The target is a single-stranded DNA-binding protein from Bacteroidales.

Target sequence: MEQLNRIELRGNVGSVRLQAVGDKQVAKLTVATNYIYKGKDGEAVIETTWHNVTAWEGKNIANLSKVEKGDKVHILGRLRNQKFIGNDGVERTAYDVLASKLEILDEDEYLQYES

Starting nanobody, numbered sequentially along the chain: ELQLVESGGGLVQAGGSLTVSCAASGFSISGIFMGWSRQAPGKERELVAYIDVVDATEYEDTVKGRFTISRDNAKNTLYLQMNSLKPEDTAMYYCARAGKGPISKLYWGQGTQVTVSG

This is the structural model for those sequences.
């Protein structure tokens, strides 16, 4: 039996926090994606979704020290959840994407994906 | 009261350039999804450029490379620099903003007319 947990994002970096863990680096990113569609009135509607992304340095991961706010990125990974206790003592679930690929795009490269 | 006031439209010859502006009042434009739409006679309004919550920009294919959206947070003003203008760019240009929350329709100003002759 095959199971699939695959997330693909193409979006814009909001924040980056880089950490050293042992001999490796890990980045915690936020990535915004914008979905624009025509509402029932014919007017444009915008849905902005923030994604939490965790990226460990590795083979298919761009140099994490070069990832900056505003960068356009292409990410492949898997969705995972984490449970934590909030400041109010209530258990909550957060979701992130654990990246297996992270690529910083330029304008020309972004256009290639659209064609 | 939240307001968007467009200005800077006018008549320009084909191949020319023009910058339109949108002054916002009653809210800060920083961190807000904003954009420019246009509506030509007999056509539907179309979003041609936007700047998102992290200042990343996107453009409709027919204007990419010719139009540049930007904002000046200190002046609370959104801009659209339009270069290499074509008669097909003739339209009423509207400044747009998203409302609060993760899903919003776009809210528009009154528009400024851009007419490209030739």

Every structure and outcome here is computed, and none rests on a measurement.

## Round 1

The starting nanobody, the initial parent sequence, has no reliable placement on the target, so its contacts are unknown. With V54Y in CDR2 and P102N in CDR3, is it expected to keep, gain or lose binding?

It is likely to lose binding, and neither mutation is kept. The variant also lacks a reliable placement, so contacts cannot explain why.

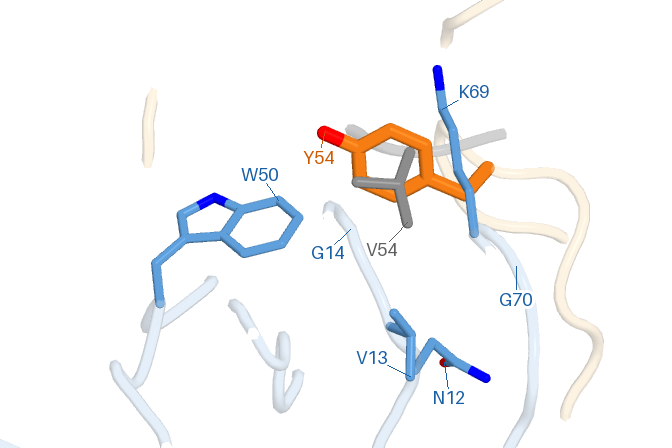
V54Y near target Asn12, Trp50 and Lys69, with the old side chain gray, the new one orange and target residues blue. Each close-up shows one of several predicted models, with close polar atoms joined by dashes; the description keeps to bonds found in a majority of the models.

## Round 2

How does V54A, shortening a CDR2 side chain with no known partner, compare with the parent sequence?

It probably matches the parent, which is retained. Removing two methyl groups leaves the binding mode unresolved.

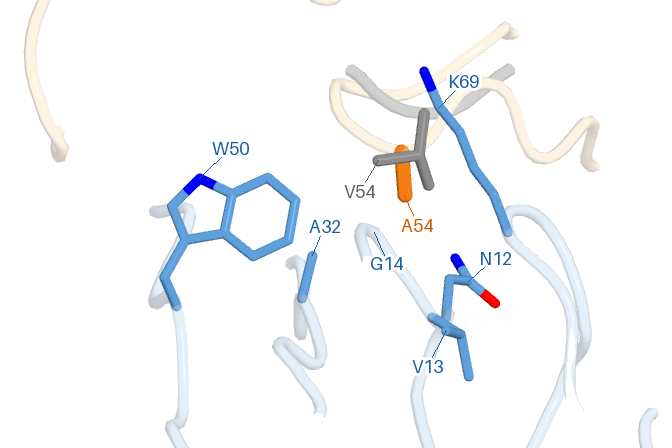
V54A near target Asn12, Val13 and Trp50.

## Round 3

Does a variant with P102N and S104K, at CDR3 positions whose contacts are undefined, outperform the parent sequence?

No, they are predicted to perform alike, and the parent stays. Replacing the rigid proline and adding a positive charge yields no convincing complex.

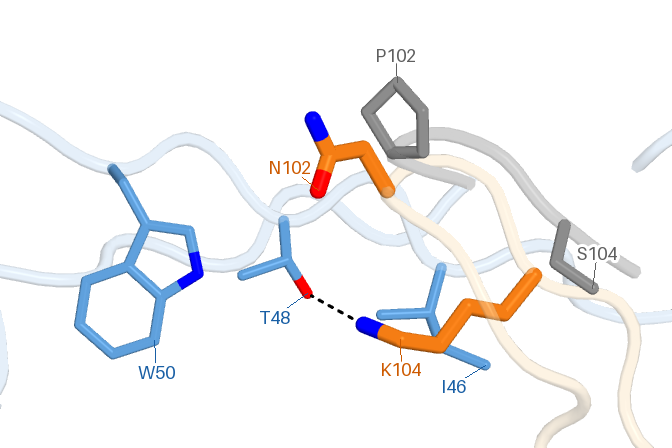
S104K and P102N near target Ile46, Thr48 and Trp50.

## Round 4

Is there any binding benefit from E58Y in CDR2 and P102M in CDR3, where neither old residue has an established contact?

None: the pair is a predicted liability and is dropped. With the placement still uncertain, there is no structural explanation.

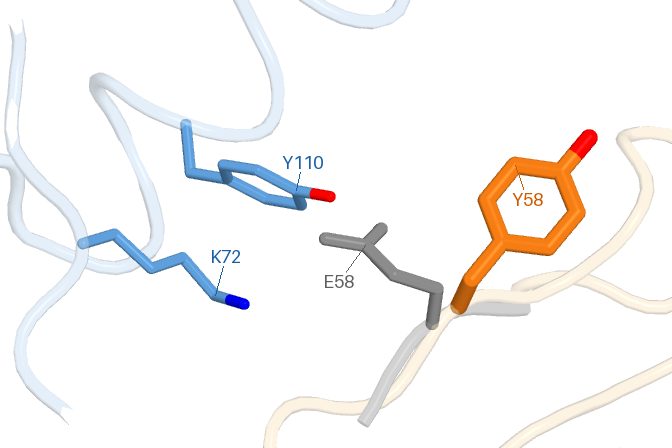
E58Y near target Lys72 and Tyr110.

## Round 5

D52N and E58F replace two acidic CDR2 residues with no assigned partners. What consequence do they have for binding?

Predicted binding becomes stronger, and this variant becomes the parent sequence. A defined complex emerges: binder Asn52 hydrogen-bonds to target Asn12 and Asn34, while binder Phe58 rests against target Glu109 and Leu111. Shedding negative charge near an acidic stretch and adding a ring beside leucine plausibly help, though the two contributions cannot be separated here.

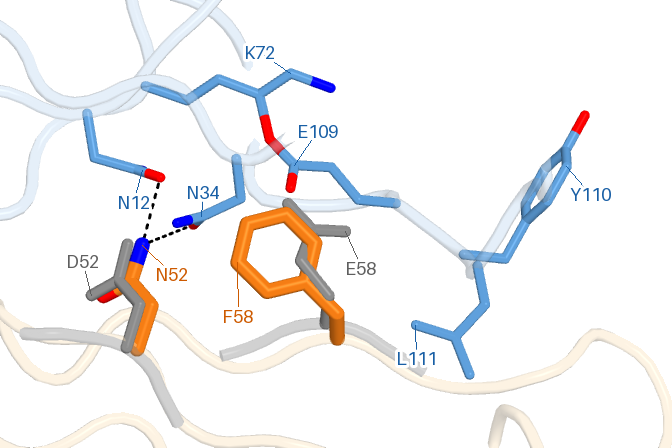
E58F and D52N near target Asn12, Asn34, Glu109 and Leu111.

## Round 6

In CDR1, Phe33 lies against target Asn34, Ile36 and Ile46. Tyr59 in CDR2 and Ser104 in CDR3 form backbone hydrogen bonds with target Leu111 and Ile46, respectively. Should F33Y, Y59A and S104D together preserve, improve or weaken binding?

They are likely to weaken it greatly and are discarded. The nanobody no longer settles into a clear position. Backbone bonds need no particular side chain, so the cause may lie in altered loop shape or added polarity near the target's isoleucines.

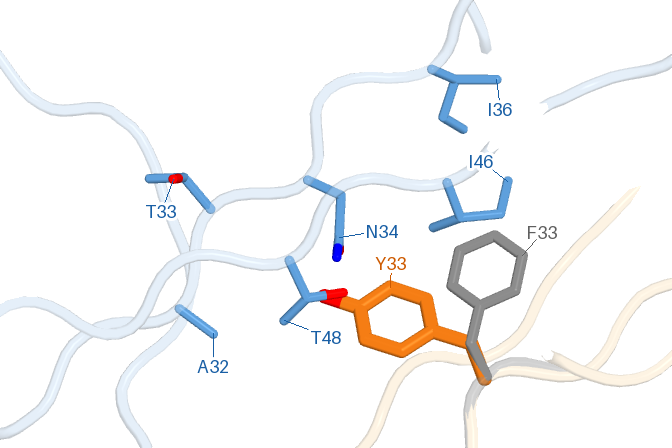
F33Y, overlaid on the earlier design's pose, near target Asn34, Ile36 and Ile46.

## Round 7

In CDR1, Ile32 has no lasting contact and Phe33 meets target Asn34, Ile36 and Ile46; in CDR2, Val54 touches target Trp50 and Lys69. How does combining I32R, F33I and V54T compare with the parent sequence?

The variant probably outperforms it, and all three mutations are carried forward. Binder Arg32 finds no steady partner, Ile33 keeps only target Ile46, and Thr54 meets target Asn12, Val13 and Trp50. A smaller residue at 33 or a more polar one at 54 may fit better, but neither is tested alone.

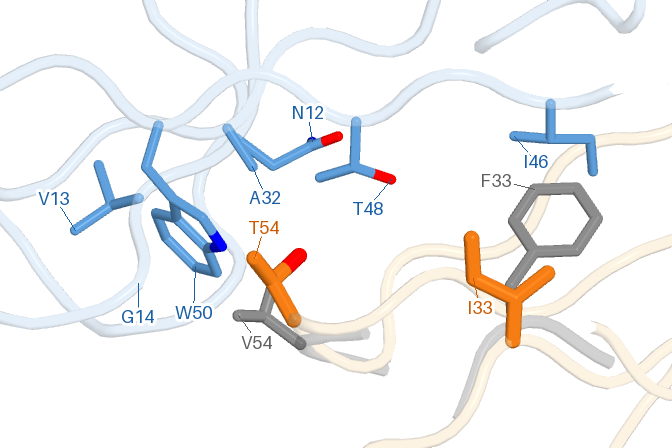
V54T and F33I near target Asn12, Val13, Ile46 and Trp50.

## Round 8

Tyr50 in CDR2 leans on target Ile36 and Leu111, and Ser104 in CDR3 bonds to the backbone of target Ile46. Does a variant with Y50M and S104Y outperform the parent sequence?

No, it is predicted to underperform by a wide margin and is set aside. No dependable complex remains. Losing a ring from a hydrophobic patch, or crowding the paired backbones, could be responsible.

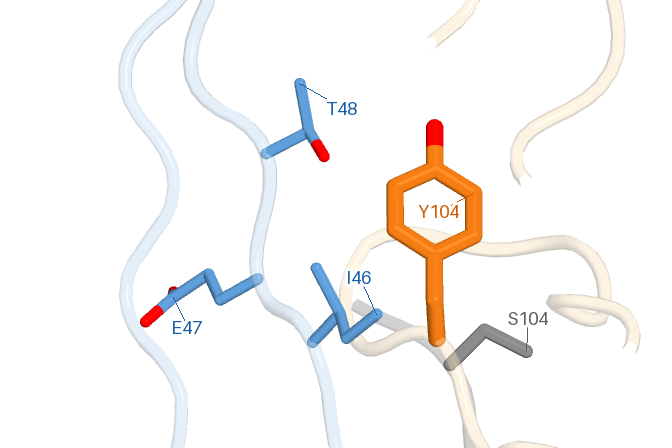
S104Y near target Ile46, Glu47 and Thr48.

## Round 9

Phe58 in CDR2 contacts target Glu109, Tyr110 and Leu111, while Leu106 in CDR3 contacts target Ala44 and Ile46. Do F58M and L106Y bring any benefit?

None: they are a severe predicted liability, and the parent stands. The binding mode becomes uncertain. Flexible methionine may be a poor substitute for a flat ring, or tyrosine may be too bulky at 106.

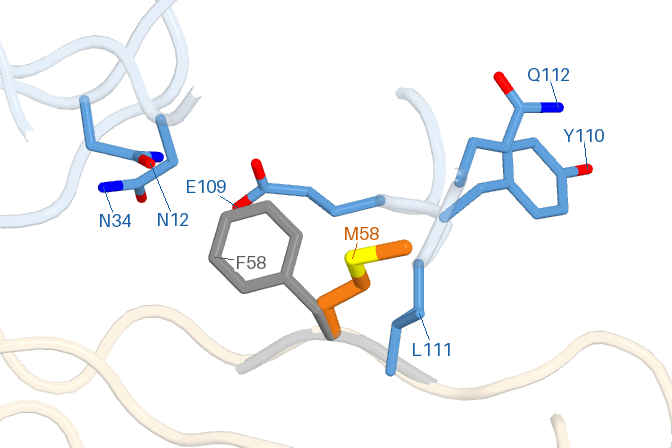
F58M, overlaid on the earlier design's pose, near target Glu109, Tyr110 and Leu111.

## Round 10

Ile33 in CDR1 touches target Ile46. In CDR2, Thr54 meets target Asn12, Val13 and Trp50, and Phe58 covers target Glu109 through Leu111. What do I33F, T54A and F58N do to binding?

Modelled binding becomes much weaker, so the parent is kept. Binder Phe33 regains target Asn34 and Ile36, Ala54 keeps only target Asn12, and Asn58 has no stable partner. Binder Tyr59 also loses its backbone bond to target Leu111, suggesting that the neighbouring ring helped hold this edge together.

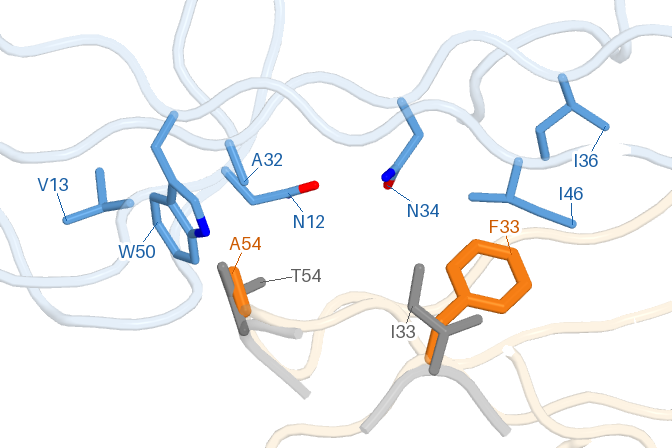
T54A and I33F near target Asn12, Asn34, Ile36 and Ile46.

## Round 11

In CDR3, Ile103 sits against target Glu47, and Ser104 pairs with the backbone of target Ile46. Is the I103V and S104Y variant expected to keep, gain or lose binding?

A large loss is likely, and it is not adopted. Its position on the target is unresolved. Both variants containing Tyr104 fare badly, hinting that bulk disturbs the pairing, although each carries another mutation.

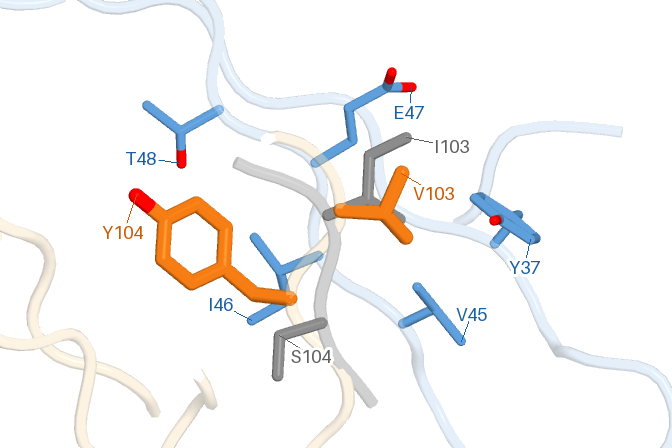
I103V and S104Y near target Ile46, Glu47 and Thr48.

## Round 12

How does F58N alone, replacing the CDR2 ring that lies on target Glu109, Tyr110 and Leu111, compare with the parent sequence?

It probably falls far short, and Phe58 stays. This single mutation is enough to leave the complex undefined. Small, polar asparagine presumably cannot replace the ring's broad nonpolar surface, which could also account for the loss in round 10.

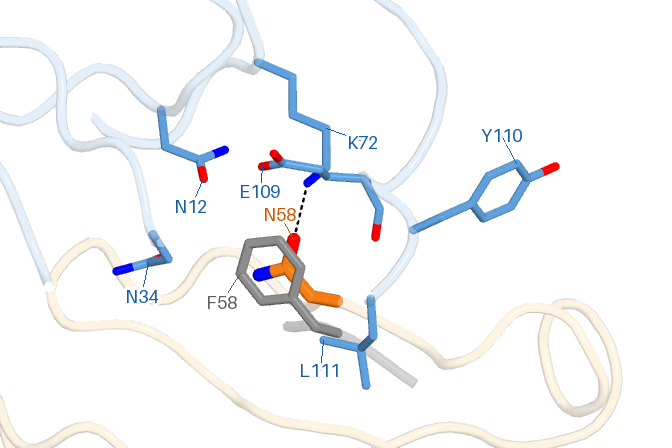
F58N near target Glu109, Tyr110 and Leu111.

## Round 13

Tyr50 in CDR2 touches target Ile36 and Leu111, and Pro102 in CDR3 shares a backbone hydrogen bond with target Thr48. Do Y50L and P102R improve on the parent sequence?

No, predicted binding is far poorer, and both are dropped. The variant cannot be placed reliably. Leucine may not fill the tyrosine's space, or the loop may need proline's stiffness to present its backbone.

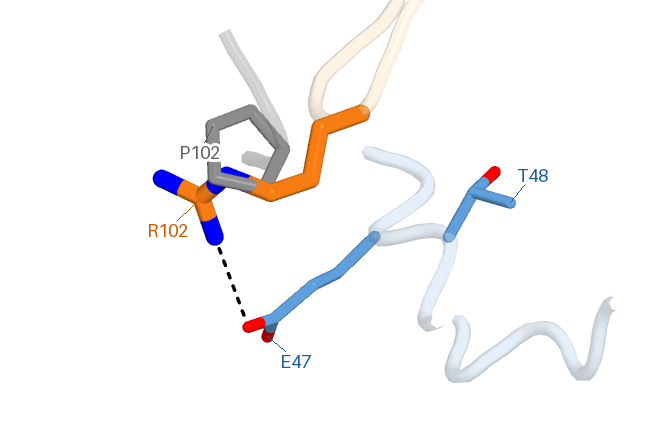
P102R near target Glu47 and Thr48.

## Round 14

Ile33 in CDR1 meets target Ile46. In CDR3, Pro102 bonds to the backbone of target Thr48, and Leu106 touches target Ala44 and Ile46. Is anything gained from I33V, P102D and L106Y?

Nothing: the set is a major predicted liability and is rejected. No clear binding mode survives. Packing around target Ile46 may suffer, and aspartate could be repelled by target Glu47.

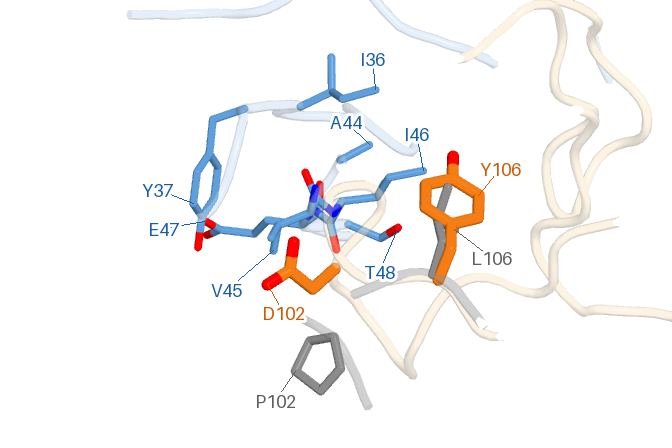
L106Y and P102D, overlaid on the earlier design's pose, near target Ala44, Ile46, Glu47 and Thr48.

## Round 15

Asp55 in CDR2 only grazes target Lys69, while Ser104 in CDR3 bonds to the backbone of target Ile46. What consequence do D55N and S104K have?

Computed binding becomes far weaker, and the parent is unchanged. The complex loses its definition, perhaps through lost attraction to target Lys69 or crowding at binder position 104. The variant with S104K in round 3 showed no such cost, but its parent had no defined interface to disrupt.

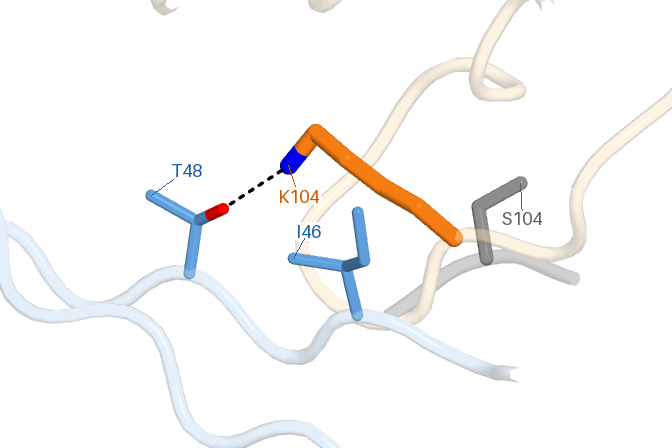
S104K near target Ile46 and Thr48.

## Round 16

Val53 in CDR2 rests on target Trp50. Should V53L maintain, raise or lower binding?

It is likely to raise binding, and the variant becomes the parent sequence. Binder Leu53 touches the same tryptophan, so no new partner explains the gain. The longer hydrophobic side chain may simply cover the indole ring better.

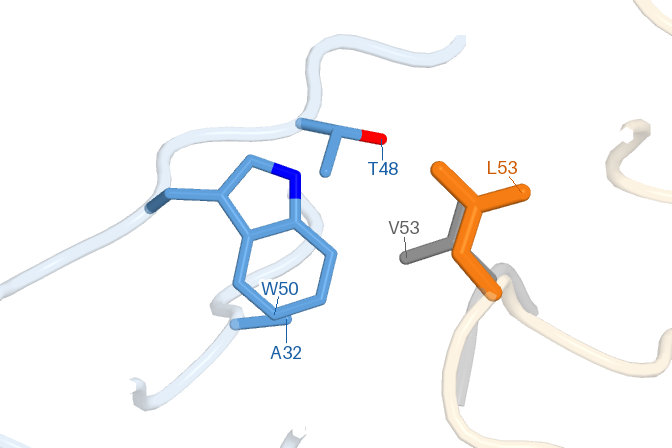
V53L near target Ala32, Thr48 and Trp50.

## Round 17

In CDR2, Thr54 now contacts target Asn12, Val13, Gly14 and Trp50, while Thr57 just brushes target Glu109. How does a variant with T54A and T57A compare with the parent sequence?

It probably outperforms the parent and replaces it. Binder Ala54 keeps only target Asn12, and Ala57 still skims target Glu109. Binder Leu53 now reaches target Thr48, and binder Asp55 settles against target Lys69.

Meanwhile, binder Glu44 loses its salt bridge to target Lys38, and binder Tyr50 and Leu106 part from target Ile36 and Ile46, respectively. Smaller side chains may let CDR2 seat better, outweighing those losses, but neither alanine can be credited alone.

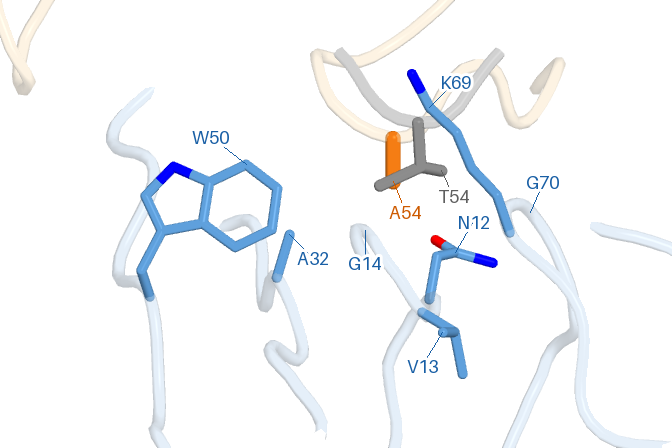
T54A near target Asn12, Val13, Gly14, Trp50 and Lys69.

## Round 18

Ile33 in CDR1 touches target Ile46. In CDR2, Leu53 meets target Thr48 and Trp50, and Ala54 meets target Asn12. Does restoring the starting residues with I33F, L53V and A54V outperform the parent sequence?

No, it is predicted to underperform badly and is not kept. Binder Phe33 touches target Ile46, Val53 keeps only target Trp50, and Val54 meets target Trp50 and Lys69. The contacts that binder Glu44, Tyr50 and Leu106 lost in round 17 return. However, binder Asp55 loses its packing and salt bridge with target Lys69, and binder Phe58 leaves target Tyr110. Branched valine at 54 may displace its acidic neighbour, compounding the reversal of V53L.

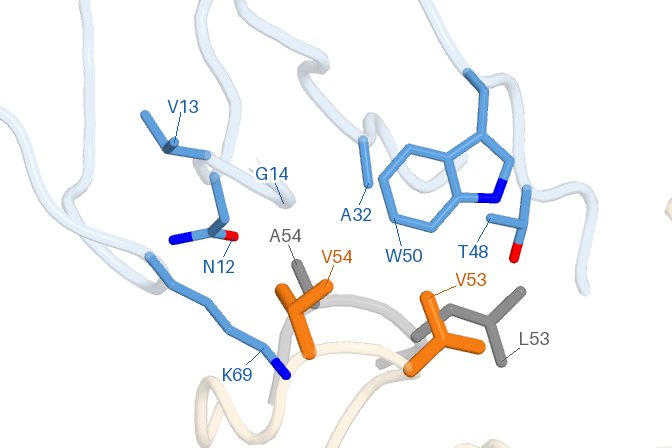
A54V and L53V near target Asn12, Thr48, Trp50 and Lys69.

## What the target favors

The best design comes from round 17 and is predicted to bind far better than the start. It carries I32R, F33I, D52N, V53L, V54A, T57A and E58F.

Final sequence: ELQLVESGGGLVQAGGSLTVSCAASGFSISGRIMGWSRQAPGKERELVAYINLADAAFYEDTVKGRFTISRDNAKNTLYLQMNSLKPEDTAMYYCARAGKGPISKLYWGQGTQVTVSG

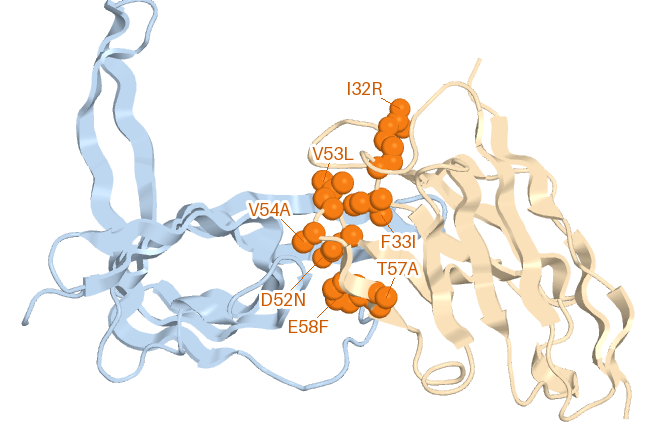
The final complex, with the target pale blue, the binder pale orange and side chains that differ from the start as orange spheres.

The predictions favor an interface built around CDR2. The clearest preferences, each supported by a single mutation, are aromatic Phe58 against target Glu109 through Leu111, and hydrophobic Leu53 on target Trp50. The favored loop also has an amide at 52 for target Asn12 and Asn34, an acid at 55 for target Lys69, small residues at 54 and 57, and Tyr50 against target Ile46 and Leu111.

Backbone bonds join binder Tyr59, Pro102 and Ser104 to target Leu111, Thr48 and Ile46, respectively, while aliphatic Ile33 and Ile103 of the binder meet target Ile46 and Glu47. In the framework, Arg45 forms a salt bridge with target Glu43, Trp108 rests on that same glutamate, Leu47 meets target Leu111, and Lys64 engages target Asp108 through Tyr110.

Above all, the predictions disfavor trading the binder's Phe58 for a small polar residue. Less certainly, because these mutations came in combinations, they argue against removing the ring at 50 or the charge at 55, replacing Pro102 with a charged residue, making 104 bulky or charged, and placing tyrosine at 106.